The target was the HPt domain-containing protein from Kordiimonas sediminis.

Target sequence: MLDLRQSATVQQLISDVGEDAFLMLSEALIAEIQNAQQSLPRYLADKDWHMLEVDAHAMKSAARSFGAEALADACLDLEKYGQSSGTDGDAKAILNTFDTAAVETLNAIKKL

Starting nanobody, numbered sequentially along the chain: EVQLVESGGGLVQAGGSLRLSCVASGITYYLNFMAWYRQPPGNERDWVATILRVTITYADSVKGRFTVSRDNAKNTLYLQMNSLEPEDTATYYCWDVSTRIWGQGTLVTVSS

Here is the predicted structure of the unmutated complex.
């Protein structure tokens, strides 16, 4: 079970910005993940490799800043898939991993 | 290495406007997870606003008056500050959340 508050990354973020700002940022992360759940599969389906790479990179950075490492790793795989113009990996498997990690992260944020 | 340089601060009368800029170097795509903070004289740094991949979030105290925008071609983050009040007097910092790098700050003084 993912527990974001036990992450050293999150503990440092709370130390940097305070509890109130952390909670506001975590709600923004919910919106980001929900948007990415729509946009990343769409870019992949459209073979928009540039936007897949850019969007996945941005989602990876946000996830990593919140200690959501499984989601960040899945986004890295999507980013690499876009960088390779759809030749580095199994698109269906990568999307399934991303969706699983996204749901896990969303559930963890709701328990904050 | 990311470097952040703020500019655009100065003295302005209450009710006035200023636009702050934060120029980032070392970022290869779009600005990812960036924030504006401010430190009023003699006080701690307060969160002002955050821009993520697609989401912009504001502190309640500035909502409706401040607007964040970004120009990825120039690697520049902006803070448009309208309807300024003496309570907005502070040194304003941009912050790259993912690298935890702060800018040096730009002073905004709002006179009554």
């Amino acid at each position: 079970m993912l527990d974001l508050r036990q992450s050293a990354t999150v503990q440092q973020l709370i130390s940097d910005v305070g509890e109130d700002a952390f909670l506001m940022l975590s709600e923004a992360l919910i919106a980001e993940i929900q948007n990415a759940q729509q946009s990343l599969p769409r870019y992949l389906a459209d073979k928009d490799w540039h936007m897949l790479e850019v969007d996945a990179h941005a989602m990876k950075s946000a996830a990593r800043s919140f200690g959501a490492e499984a989601l960040a790793d899945a986004c890295l795989d999507l980013e690499k898939y876009g960088q390779s113009s759809g030749t580095d990996g199994d698109a269906k498997a990568i999307l399934n991993t991303f969706d699983t990690a996204a749901v896990e992260t969303l559930n963890a944020i709701k328990k904050l | 290495e990311v470097q952040l340089v703020e500019s655009g601060g100065g003295l302005v009368q209450a009710g006035g406007s200023l636009r702050l800029s934060c120029v980032a170097s070392g970022i290869t795509y779009y600005l990812n997870f960036m924030a504006w903070y401010r430190q009023p004289p003699g006080n701690e740094r307060d969160w002002v606003a955050t821009i993520l991949r697609v989401t912009i979030t504001y502190a309640d105290s500035v909502k409706g008056r401040f607007t964040v925008s970004r120009d990825n071609a120039k690697n520049t983050l902006y803070l448009q500050m309208n309807s300024l009040e003496p309570e907005d007097t502070a040194t304003y910092y941009c912050w790259d959340v993912s690298t935890r790098i702060w800018g040096q700050g730009t002073l905004v003084t709002v006179s009554s």

All structures and binding effects were computed, and none was tested at the bench.

Predicted binding went down with Y29->H, in the binder's CDR1. The tyrosine had only grazed target H57, and the histidine found no steady partner. In CDR2, binder R53 also lost its backbone-mediated hydrogen bonds to target E32, so the cost may have been partly indirect. The starting design remained the running best.

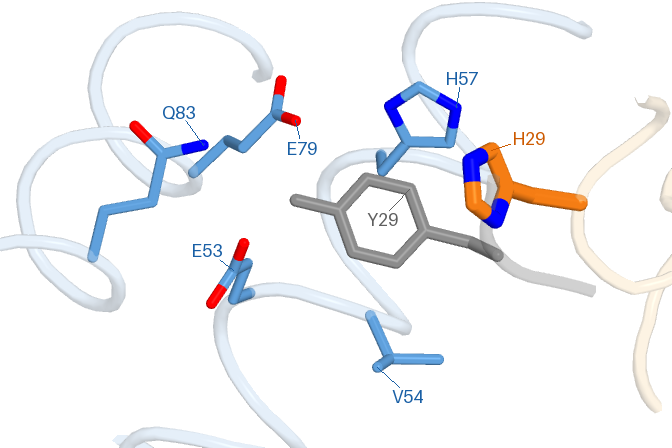
Y29->H near target E53, V54 and H57, with the old side chain gray, the new one orange and target residues blue. Each close-up shows one of several predicted models, with close polar atoms joined by dashes; the text follows the consensus of the predictions, so the two can differ.

With R53->G in CDR2, the binder was predicted to outperform the running best. The arginine had formed salt bridges with target E32 and D55 and a hydrogen bond with N35, whereas glycine hardly reached E32. But the pose shifted: binder N32 and Y37 gained hydrogen bonds to target E32 and D16, respectively, and binder W47 moved from target M24 to V17. The new seating apparently outweighed the lost salt bridges, and G53 was carried forward.

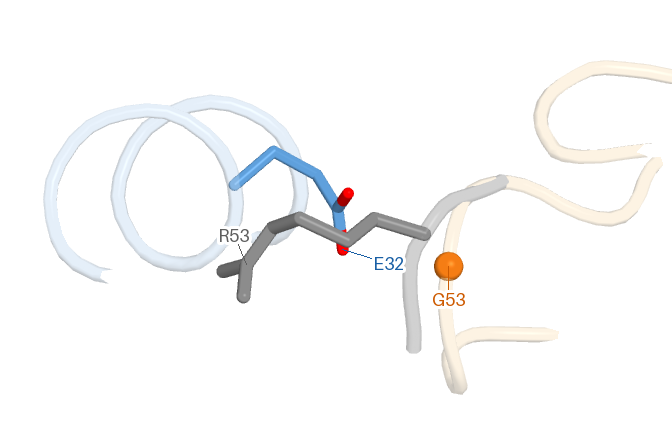
R53->G beside target E32, with the old binder laid onto the new pose.

The CDR1 mutant N32->Y was modeled as likely looser than the running best. Tyrosine kept the hydrogen bond to target E32 and added contact with A58 and A62, but binder Y37 lost its bond to target D16. Accommodating the ring may have disturbed the interface elsewhere.

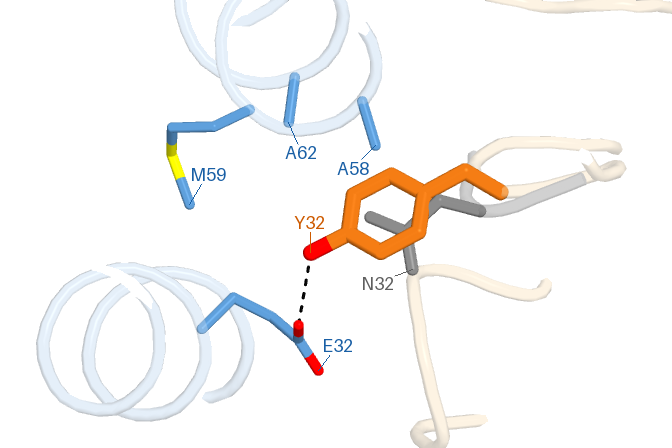
N32->Y with target E32, A58, M59 and A62.

Computed binding fell with Y29->Q. In the current pose the tyrosine rested against target H57, while glutamine only brushed H57 and V54. Taken with the histidine result, this suggested that the larger aromatic ring offered useful surface.

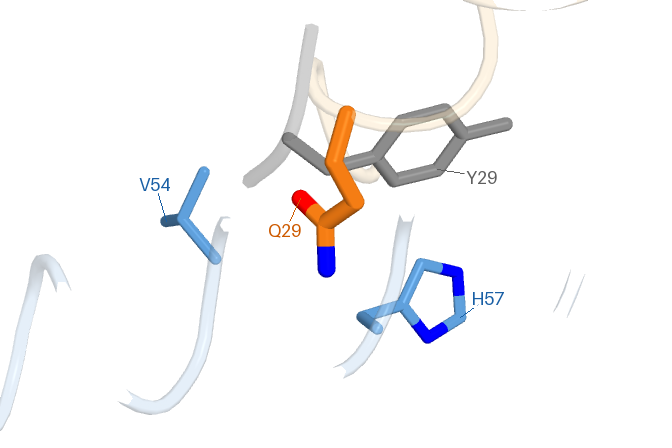
Y29->Q beside target V54 and H57.

Carrying N32->I, the binder beat the running best in the prediction. The hydrogen bond to target E32 gave way to packing against E32 and A58, and binder F33 gained contact with target L13. A compact, branched hydrocarbon probably suited the alanine methyl and the glutamate's aliphatic stem. I32 was kept alongside G53.

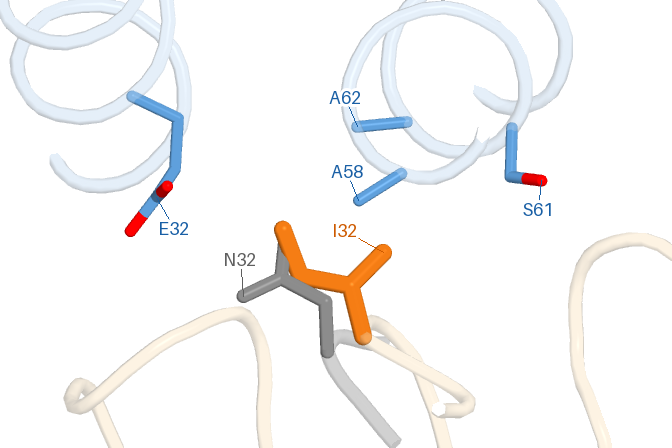
N32->I among target E32, A58, S61 and A62.

For G53->S, the prediction was a far looser binder. Serine made a backbone hydrogen bond to target E32, which glycine had scarcely touched, and the pose moved. Despite some new contacts, binder Y30, I32 and F33 let go of target A58, E32 and L13, respectively. Even a small side chain seemed enough to unseat CDR1.

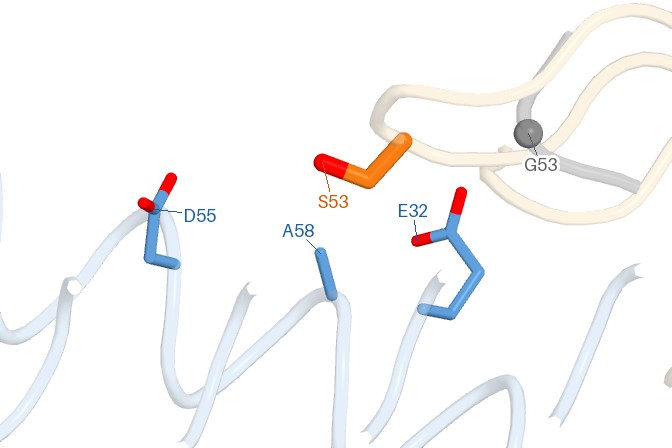
G53->S near target E32, D55 and A58.

Expected binding dropped sharply with F33->W in CDR1. Tryptophan met the same target residues as phenylalanine, L13, L25, S65 and F66, but binder L52 lost target F66 and binder T57 lost target A21 and L25. The larger ring plausibly wedged CDR2 away from this hydrophobic patch.

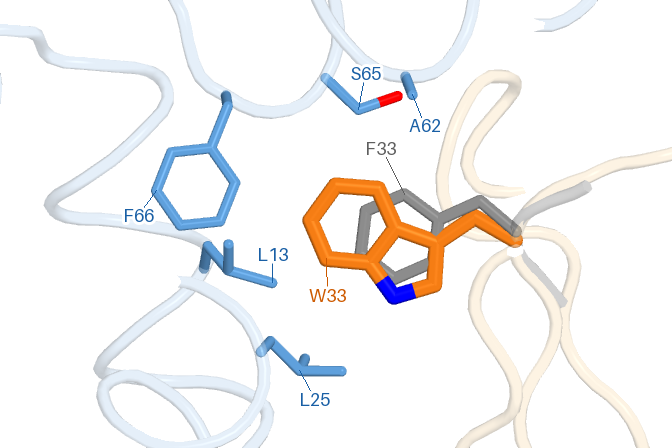
F33->W among target L13, L25, S65 and F66.

With I32->M in place, the modeled binder underperformed the running best. Methionine lay against target E32 and A58 just as isoleucine had, so the contacts did not explain the loss. Ordering a more flexible side chain may have carried a cost.

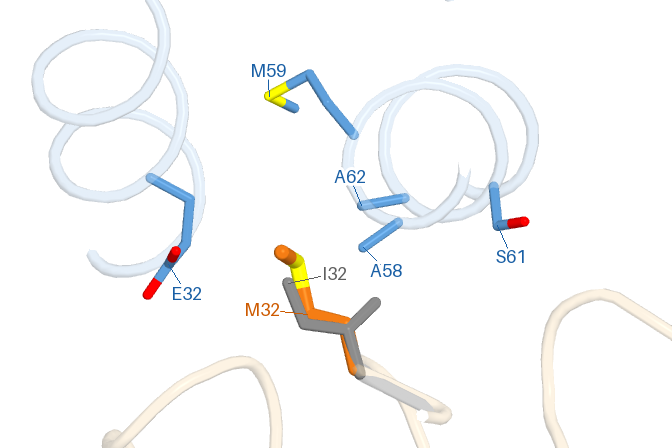
I32->M with target E32, A58, M59, S61 and A62.

The CDR2 mutant L52->Y came out as likely much looser in the calculation. Leucine had nestled among target L25, A28, L29 and F66. Tyrosine kept those and reached E32 and A62, but binder Y30 lost target A58 and binder T57 lost target L25. The site appeared too snug for a bulky ring with a polar tip.

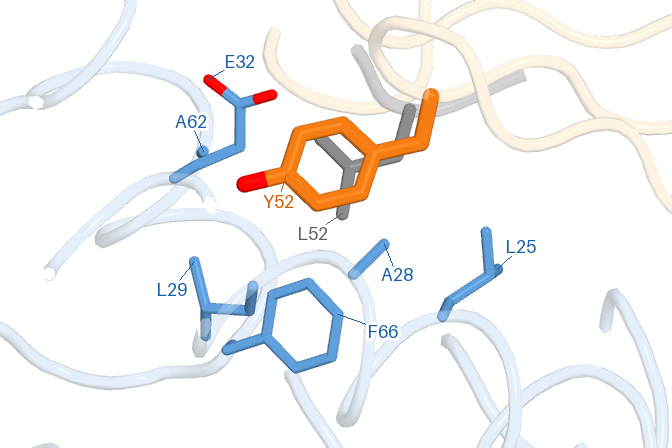
L52->Y among target L25, A28, L29, E32, A62 and F66.

Predicted binding fell steeply with I32->L. Contact with target E32 and A58 persisted, and binder Y30 even gained a hydrogen bond to target D55, leaving no obvious culprit. Since the two residues are isomers, isoleucine's branching next to the backbone probably mattered more than hydrophobicity alone.

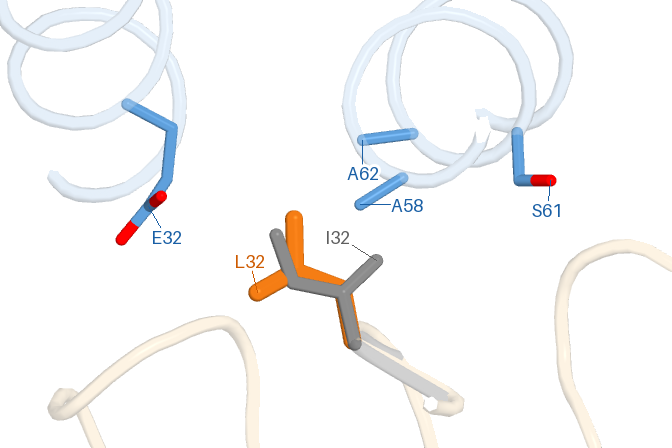
I32->L near target E32, A58, S61 and A62.

With the reversion G53->R, the binder was expected to trail the running best. Arginine recovered its salt bridges to target E32 and D55, but the pose shifted, pulling binder Y30 off target V54 and A58 and binder I32 off target E32. Once more, good charge pairing seemed not to repay a poorer overall fit.

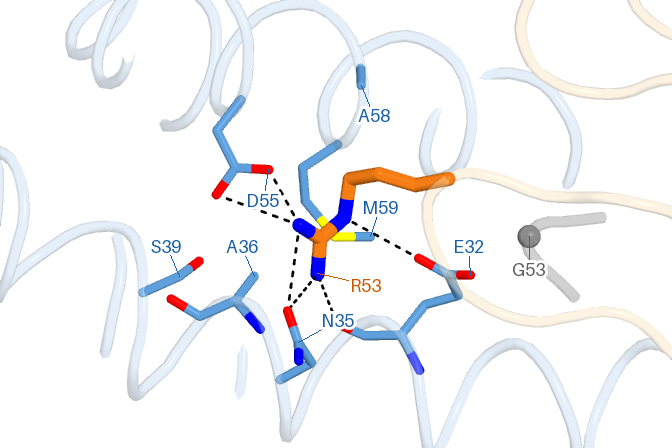
G53->R with target E32, N35, D55, A58 and M59.

The CDR1 mutant T28->D was computed to be about on par with the running best. Threonine had made glancing contact with target H50 and V54, while aspartate sat near the like charge of target E53. Solvent may have softened that repulsion at the rim of the interface. T28 was retained.

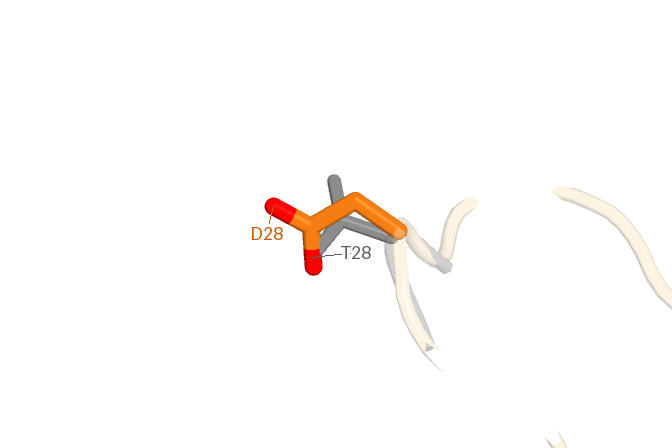
T28->D, with no target residue close enough to be drawn.

Modeled binding went up with T57->V in CDR2. Both residues lay against target A21, M24 and L25. Valine has nearly the shape of threonine, with a methyl replacing the hydroxyl, so it presumably kept the fit while removing a polar group from a greasy surface. V57 joined I32 and G53 in the running best.

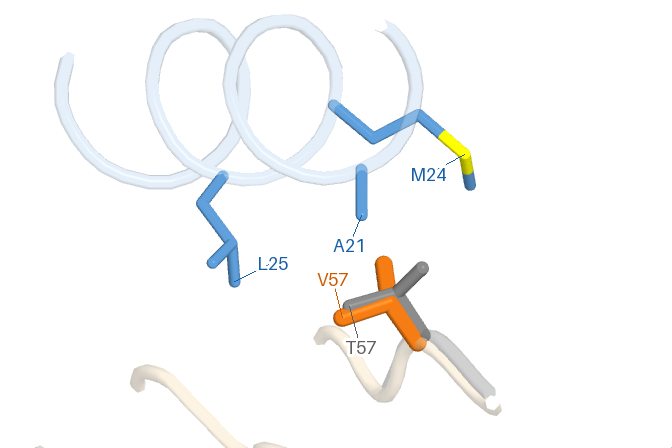
T57->V against target A21, M24 and L25.

With T55->P, also in CDR2, the binder was predicted to fall far short of the running best. Proline touched target A28 as threonine had, so the contacts offered no explanation. Its constrained backbone and missing amide hydrogen may have suited the loop poorly.

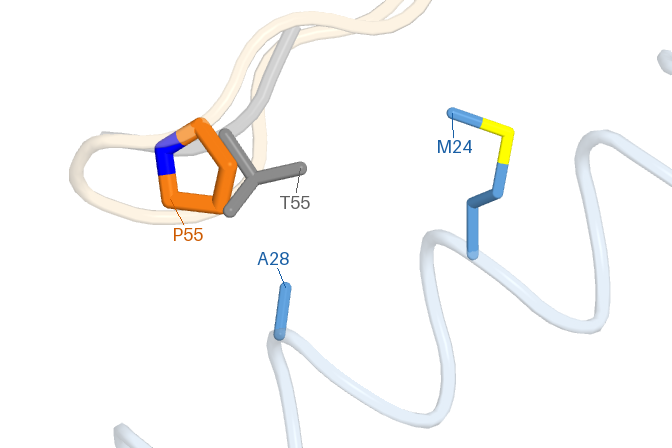
T55->P beside target M24 and A28.

For G53->Y, the model pointed to much looser binding. Tyrosine added hydrogen bonds to target D55 and, through the backbone, E32. The pose shifted, however, and binder Y30, I32 and F33 lost target A58, E32 and L25, respectively. As with serine and arginine, local gains came with losses in CDR1.

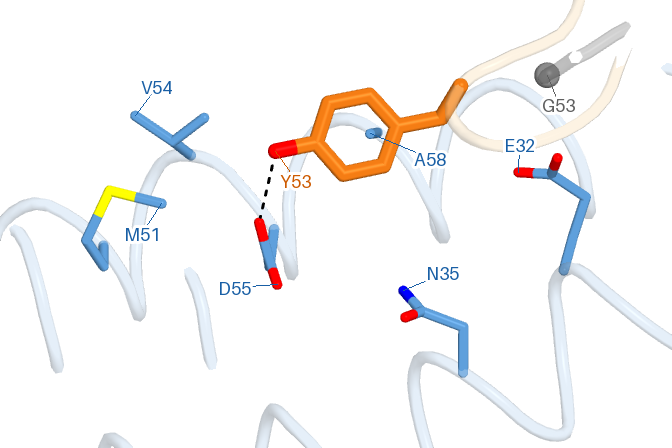
G53->Y near target E32, N35, D55 and A58.

Expected binding declined with T50->I in CDR2. Isoleucine kept the contact with target L25 and added V17, and binder Y30 gained a hydrogen bond to target D55. These gains did not account for the result, though the extra bulk may have crowded the interface. T50 stayed.

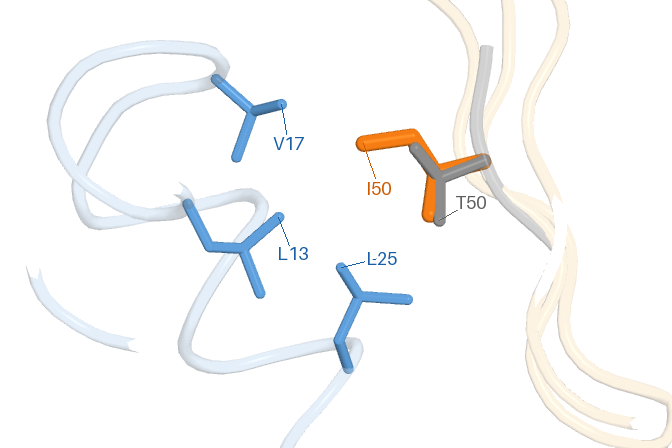
T50->I with target L13, V17 and L25.

With T55->V in place, the binder roughly matched the running best in predicted binding. Either residue leaned on target A28, suggesting that the hydroxyl mattered little here provided the shape was preserved. The mutation was not carried forward.

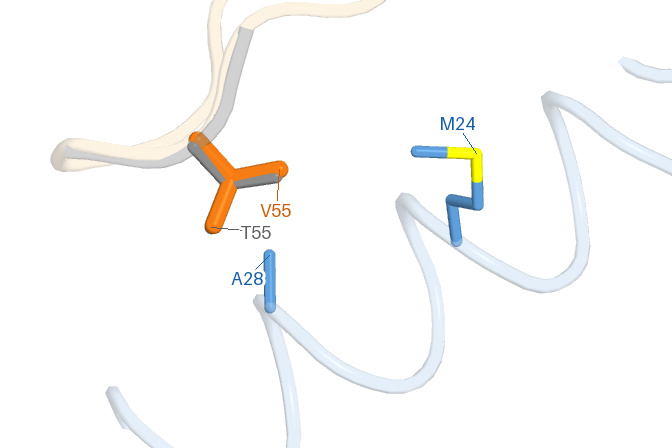
T55->V beside target M24 and A28.

The best design overall was N32->I/R53->G/T57->V, with a confidently modeled interface and far better predicted binding than the start.

Its sequence was: EVQLVESGGGLVQAGGSLRLSCVASGITYYLIFMAWYRQPPGNERDWVATILGVTIVYADSVKGRFTVSRDNAKNTLYLQMNSLEPEDTATYYCWDVSTRIWGQGTLVTVSS

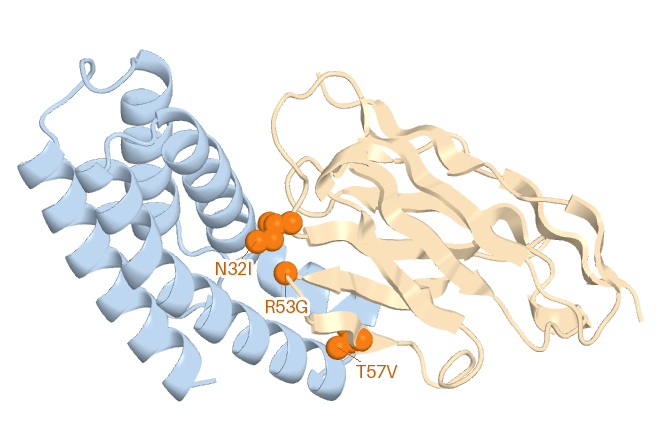
The final complex, with the target pale blue, the binder pale orange and the side chains that differ from the start as orange spheres.

What the predictions favored against this helical surface was closely fitted hydrophobic packing. At the center, binder F33 covered target L13, L25, S65 and F66, while binder L52 and T50 also gathered around target L25, and enlarging any of the three was penalized. Binder position 57 preferred valine against target A21, M24 and L25, and position 32 preferred isoleucine against target E32 and A58, with neither leucine nor methionine a substitute. Around this core, binder Y29 and Y30 lay along target H57, V54 and A58. The framework residues, never varied, contributed a hydrogen bond from Y37 to target D16 and packing of W47 against target V17 and A21.

The models also favored glycine at binder position 53, apparently because it let these contacts form together. They disfavored every side chain tried there, even one offering salt bridges, along with proline at 55, smaller polar residues at 29 and extra bulk in the core.